Mutational analysis of a minibinder against a PPOX class F420-dependent enzyme

The binder covered a patch of strands and loops, together with the adjoining helices, on a PPOX class F420-dependent enzyme from a Gammaproteobacteria bacterium. All structures were computer models, and effects on binding were predicted from them rather than measured.

Target: MLLPNEKYLSLRTFRKSGAGVDTPVWFASDYNKKLYIFSAGNAGKIKRLRNSSKSEVTRCDFKGGSLGKWLNCQAFLVEDPAEAERAHSLLISKYGWSMLLTDILSKITGRFPRRIYIRVEL

Starting binder: MLLEKLKILKKIYLEFVEEYLEAAISDNGDVDFDQKFASFVLSFKELIKDVDNKEEIKILFDEFLDYYSELVDIVDEVEEEKEKNQ

The starting 86-residue binder was the initial baseline. Each candidate was made from, and compared with, the baseline then current.

D30E lengthened a binder loop aspartate that paired with target Arg15 and lay against Val21. The mutation was predicted to be neutral. Glu30 formed salt bridges with target Arg15 and Arg48, but the Val21 contact and a contact with target Trp97 were lost, perhaps offsetting the gain.

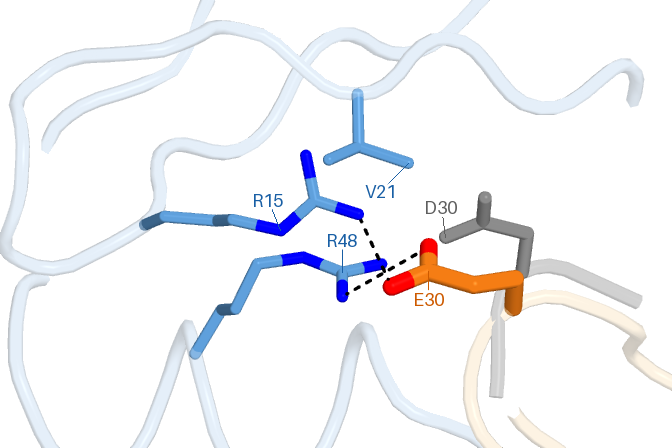
D30E near target Arg15, Val21 and Arg48, with the old side chain gray, the new one orange and target residues blue. In every panel, a dashed line is a polar contact in that particular model; some don't hold up in repeat predictions, and the text doesn't count them.

E46H replaced a glutamate in the binder's second helix that formed a salt bridge with target Lys7. Predicted affinity hardly changed. His46 made no lasting contact, suggesting that this ion pair contributed little.

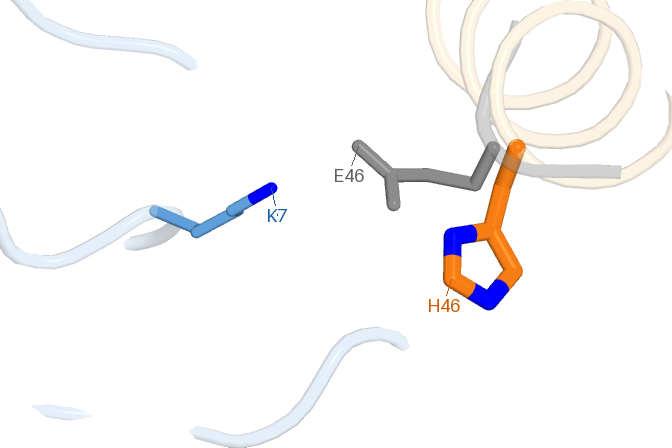
E46H beside target Lys7.

Q35E+F44H+K45E+Y68E altered the second and third helices. Binder Gln35 lay against target Val25 and Phe38 and hydrogen-bonded to the backbone of Trp26 and Phe38. Binder Phe44 and Lys45 met target Trp97, with the lysine also reaching Tyr95 and Ser98, while binder Tyr68 covered target Leu105. Predicted affinity decreased sharply, and no reliable complex emerged. Placing acids against largely nonpolar surfaces was a plausible cause, although no single mutation could be blamed.

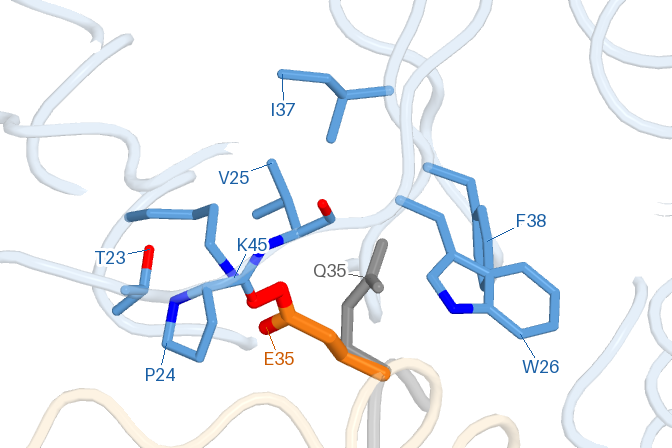
Q35E among target Val25, Trp26 and Phe38.

F33Y+Q35M+A38K+F61M changed Gln35 along with binder Phe33, which grazed target Arg111, binder Ala38, which sat against target Trp26 and Phe38, and binder Phe61, which met target Leu101. The set was predicted to be strongly deleterious, and its placement was uncertain. Methionine lacks glutamine's hydrogen-bonding amide, and lysine may have been too large for the alanine's site.

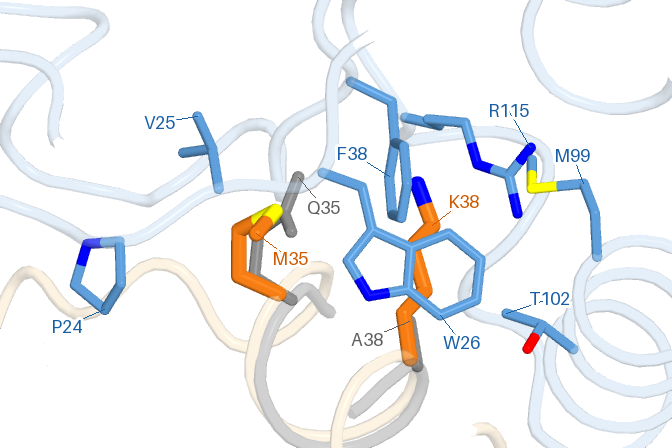
Q35M and A38K, laid onto the earlier pose, near target Val25, Trp26 and Phe38.

I48R exchanged a second-helix isoleucine that only brushed target Trp97. A large decrease in predicted affinity followed. Arg48 of the binder found no steady partner, while binder Ser39 and Asp76 gained contacts with target Phe62 and Arg111, respectively. These changes did not explain the decrease; the isoleucine may have supported the binder's own fold.

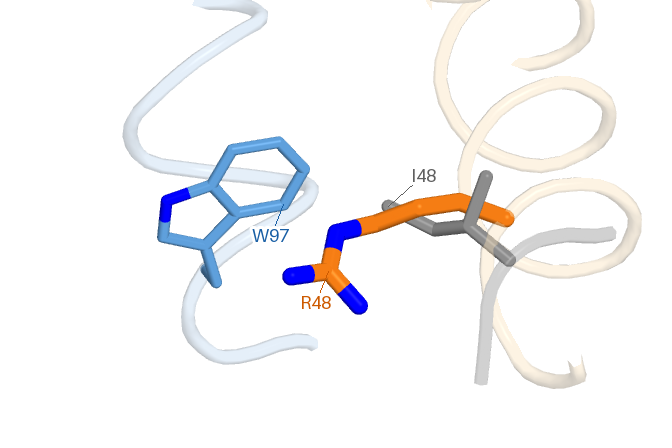
I48R beside target Trp97.

G29I+D34Y+V41N+E46D involved the binder loop and second helix. Gly29 skimmed target Gly44, Asp34 met target Phe38 and Ala40 and paired with Arg111, Val41 rested on target Ser98 and Leu101, and Glu46 paired with target Lys7. This candidate was predicted to be highly deleterious and could not be positioned reliably. Added bulk, a lost charge or a polar group replacing valine could each have contributed.

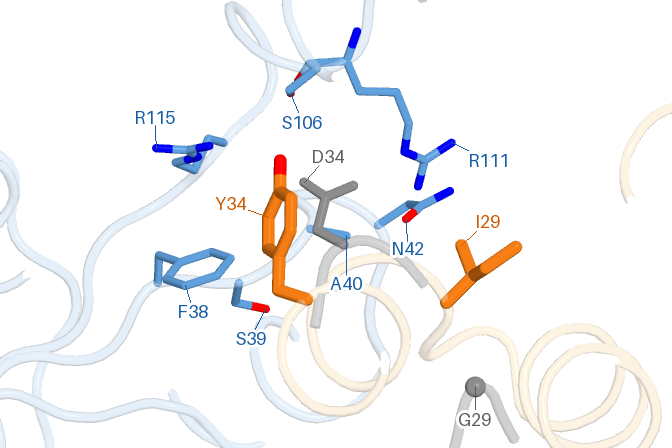
D34Y and G29I, laid onto the earlier pose, near target Phe38, Ala40 and Arg111.

F16H changed a first-helix phenylalanine that had no consistent target contact. It was predicted to be beneficial and entered the baseline. His16 also stayed clear of the target, so the contacts offered no explanation.

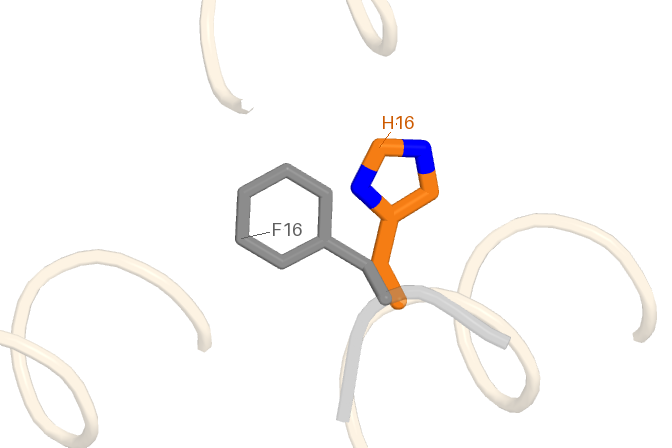
F16H, with no target residue close enough to be drawn.

A23R enlarged another first-helix residue lacking a regular target partner. Predicted affinity decreased. Arg23 hydrogen-bonded to the backbone of target Asp22 and Lys63 and lay against Pro24, and binder Ser39 met target Tyr8. Binder Asp30 gave up target Arg15 and engaged Gly44. The added contacts brought no net predicted benefit in this background, for reasons that remained unclear.

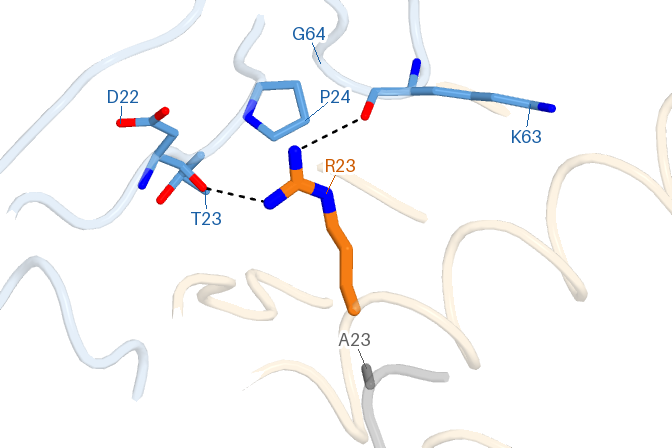
A23R near target Asp22, Pro24 and Lys63, with the old binder laid onto the new pose.

V41A shortened the binder valine lying against Ser98 and Leu101 of the target helix. The mutation was predicted to be strongly deleterious. Ala41 only just reached those residues and Thr102, and the salt bridges to target Arg15 and Lys7 disappeared. Removing the valine's methyl groups probably left a gap in the hydrophobic interface.

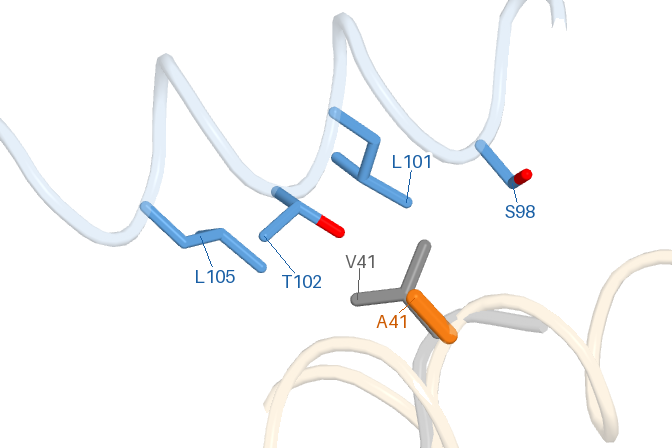
V41A facing target Ser98, Leu101, Thr102 and Leu105.

Q35W replaced the binder glutamine bonded to the backbone of target Trp26 and Phe38. Predicted affinity decreased steeply, leaving no dependable binding geometry. The bulky indole probably could neither fit the site nor reproduce the amide's hydrogen bonds.

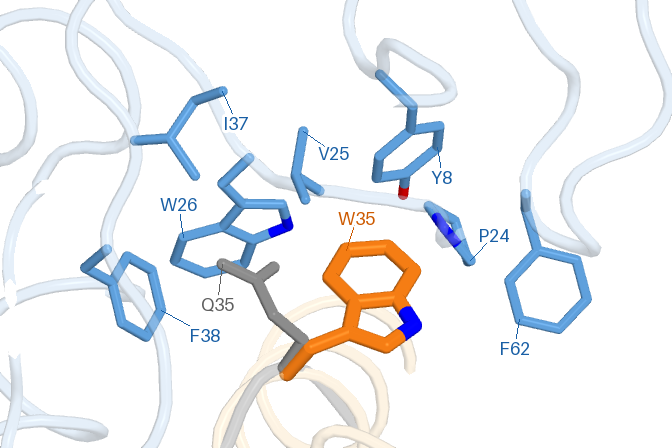
Q35W among target Val25, Trp26, Phe38 and Phe62.

F37L+A38D+I48F+E79S altered the second and third helices. Binder Phe37 lay against target Arg111, Ala38 against target Trp26 and Phe38, and Ile48 against target Trp97, while binder Glu79 bonded to target Asn42 and Arg111. The combination was predicted to be severely deleterious, with no trustworthy model of the complex. As with A38K, a larger, charged residue facing the aromatic rings was a possible cause, but neither mutation was tested alone.

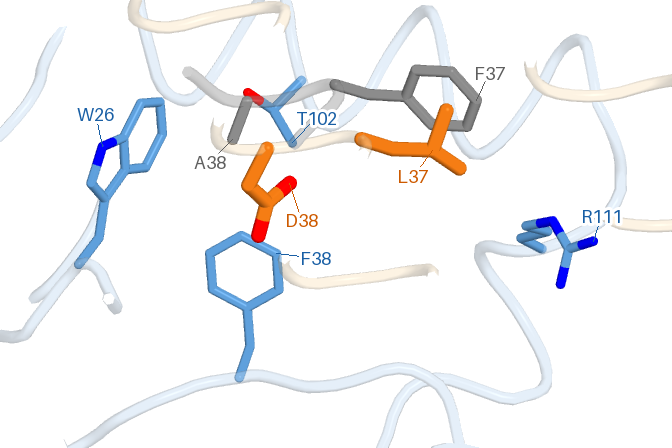
A38D and F37L near target Trp26, Phe38 and Arg111.

N28D introduced an acid at a binder loop position marginally in contact with target Arg15. The predicted effect was neutral, and the mutation was not retained. Asp28 formed a salt bridge with Arg15, and binder Leu42 reached target Tyr8. The cost of stripping water from the charges may have cancelled their attraction.

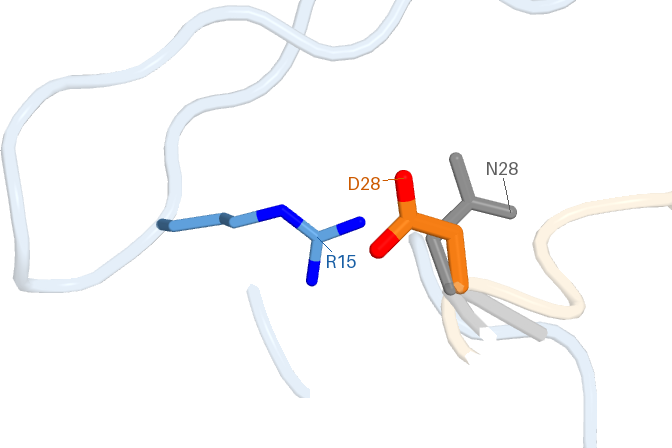
N28D beside target Arg15.

E19S+A23R+F33S+D34E combined mutations in the first two helices. Binder Glu19 and Ala23 had no persistent target contacts, Phe33 grazed target Arg111, and Asp34 met target Ala40 and paired with Arg111. Predicted affinity increased, and all four mutations joined F16H in the baseline. Ser19 brushed target Phe62 and Lys63, Arg23 made the same contacts as when tested alone, and Ser33 hydrogen-bonded to target Arg111. The longer Glu34 lay along target Phe38, Ser39 and Ala40, hydrogen-bonded to Ser106 and formed a salt bridge with Arg115.

Elsewhere, binder His16 met target Phe62, and the binder loop gained hydrogen bonds involving the backbone, although Asp30 lost its salt bridge to target Arg15 and binder Phe64 left target Leu105. The polar network around Ser33 and Glu34 may have driven the gain, but neither was isolated. Because A23R alone had been predicted to be deleterious, it either depended on the accompanying mutations or was outweighed by them.

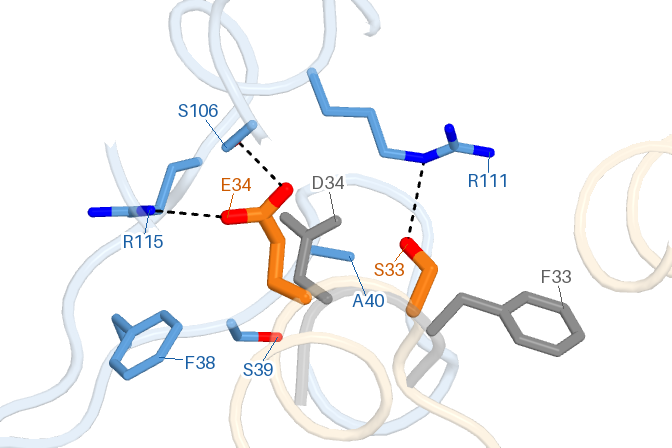
D34E and F33S near target Phe38, Ser106, Arg111 and Arg115.

S19K+N28K+Q35E+K45E changed the charge at four binder positions. Ser19 bordered target Phe62 and Lys63, Asn28 shared a backbone hydrogen bond with target Asp22, Gln35 bonded to the target backbone at Trp26 and Phe38, and Lys45 engaged target Tyr95, Trp97 and Ser98. Predicted affinity decreased greatly. Neither new lysine held a contact, and binder Arg23 lost target Pro24 and Lys63. Glu45 kept target Trp97 and Ser98 but lost the bond to Tyr95, while Glu35 touched only target Pro24. A carboxylate cannot donate hydrogen bonds as an amide does, which probably contributed.

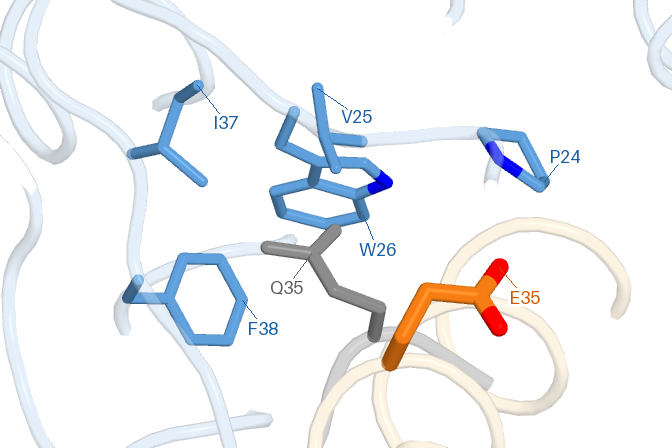
Q35E near target Pro24, Val25, Trp26 and Phe38.

D32E extended a binder loop aspartate that nestled against target Ser39, Ala40 and Ala43, hydrogen-bonded to Ser39 and the Ala40 backbone, and paired with target Lys45. Although conservative, the mutation was predicted to be strongly deleterious, and the binder had no reliable placement. The extra methylene probably pushed the carboxylate out of a closely fitted site.

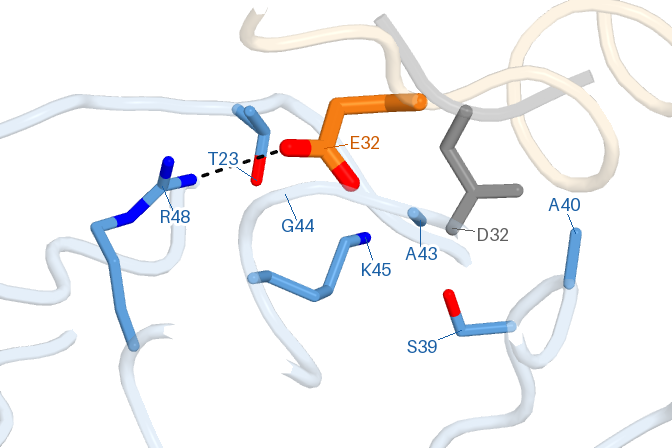
D32E among target Ser39, Ala40, Ala43 and Lys45.

V31S+F37Q+D76Y+E79L changed binder Val31, which skirted target Ala43 and Gly44, and binder Phe37, Asp76 and Glu79, which surrounded target Arg111; Glu79 also bonded to target Asn42. The result was a large decrease in predicted affinity. Ser31 and Leu79 made only glancing contacts, Gln37 lost the target, and Tyr76 lay against Arg111 without a salt bridge. Binder Ser33 also lost its bond to that arginine, so dismantling its polar surroundings was a likely cause.

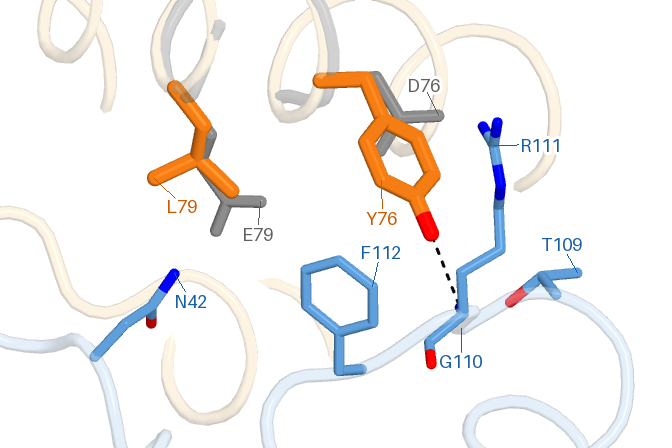
D76Y and E79L near target Asn42, Thr109 and Arg111.

R23I+D30G+E34I+Y68W replaced binder Arg23, which bonded to the target backbone at Asp22 and Lys63, and binder Asp30, which engaged target Val21, Asp22, Gly44, Lys45 and Arg48. It also replaced binder Glu34, the partner of target Ser106 and Arg115, and binder Tyr68, which covered target Leu105. The candidate was predicted to be markedly deleterious, and its binding mode was unresolved. The simultaneous loss of several polar side chains may have been responsible.

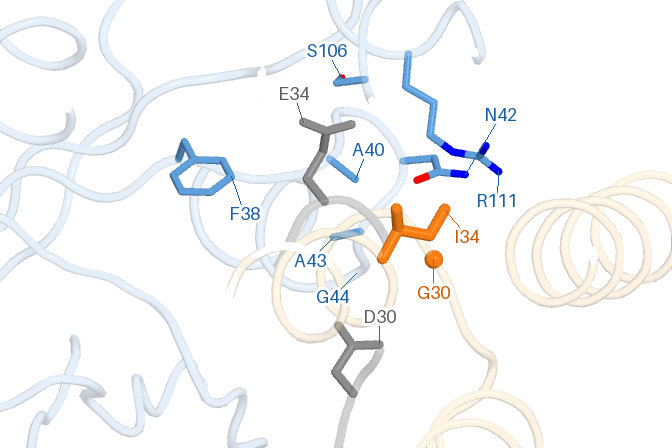
D30G and E34I, laid onto the earlier pose, near target Phe38, Gly44, Ser106 and Arg111.

The best design carried F16H+E19S+A23R+F33S+D34E. Its interface was modelled with confidence, and its predicted affinity was far higher than that of the starting binder.

Final binder: MLLEKLKILKKIYLEHVESYLERAISDNGDVDSEQKFASFVLSFKELIKDVDNKEEIKILFDEFLDYYSELVDIVDEVEEEKEKNQ

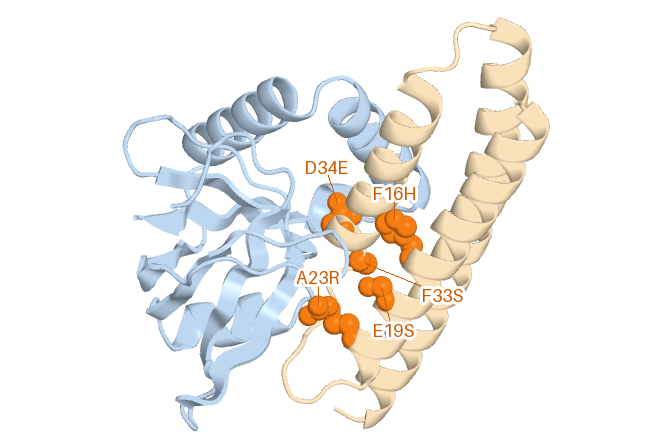
The final complex, with the target pale blue, the binder pale orange and side chains differing from the start as orange spheres.

Overall, the predictions favored a short acid at binder position 32, fitted against target Ser39, Ala40 and Lys45, a glutamine at 35 bonded to the target backbone, and a valine at 41 against target Leu101. Isoleucine was preferred to arginine at 48. Evidence from combined mutations also supported alanine at 38 against target Trp26 and Phe38, serine at 33 and glutamate at 34 toward target Arg111 and Arg115, and Phe37, Asp76 and Glu79 around Arg111. Histidine was favored over phenylalanine at 16, without a clear structural reason. Adding or removing salt bridges at binder positions 28, 30 and 46 made little predicted difference. The changes to avoid were lengthening Asp32, replacing Gln35, shrinking Val41 and, less certainly, placing charges against the target's aromatic and aliphatic surfaces.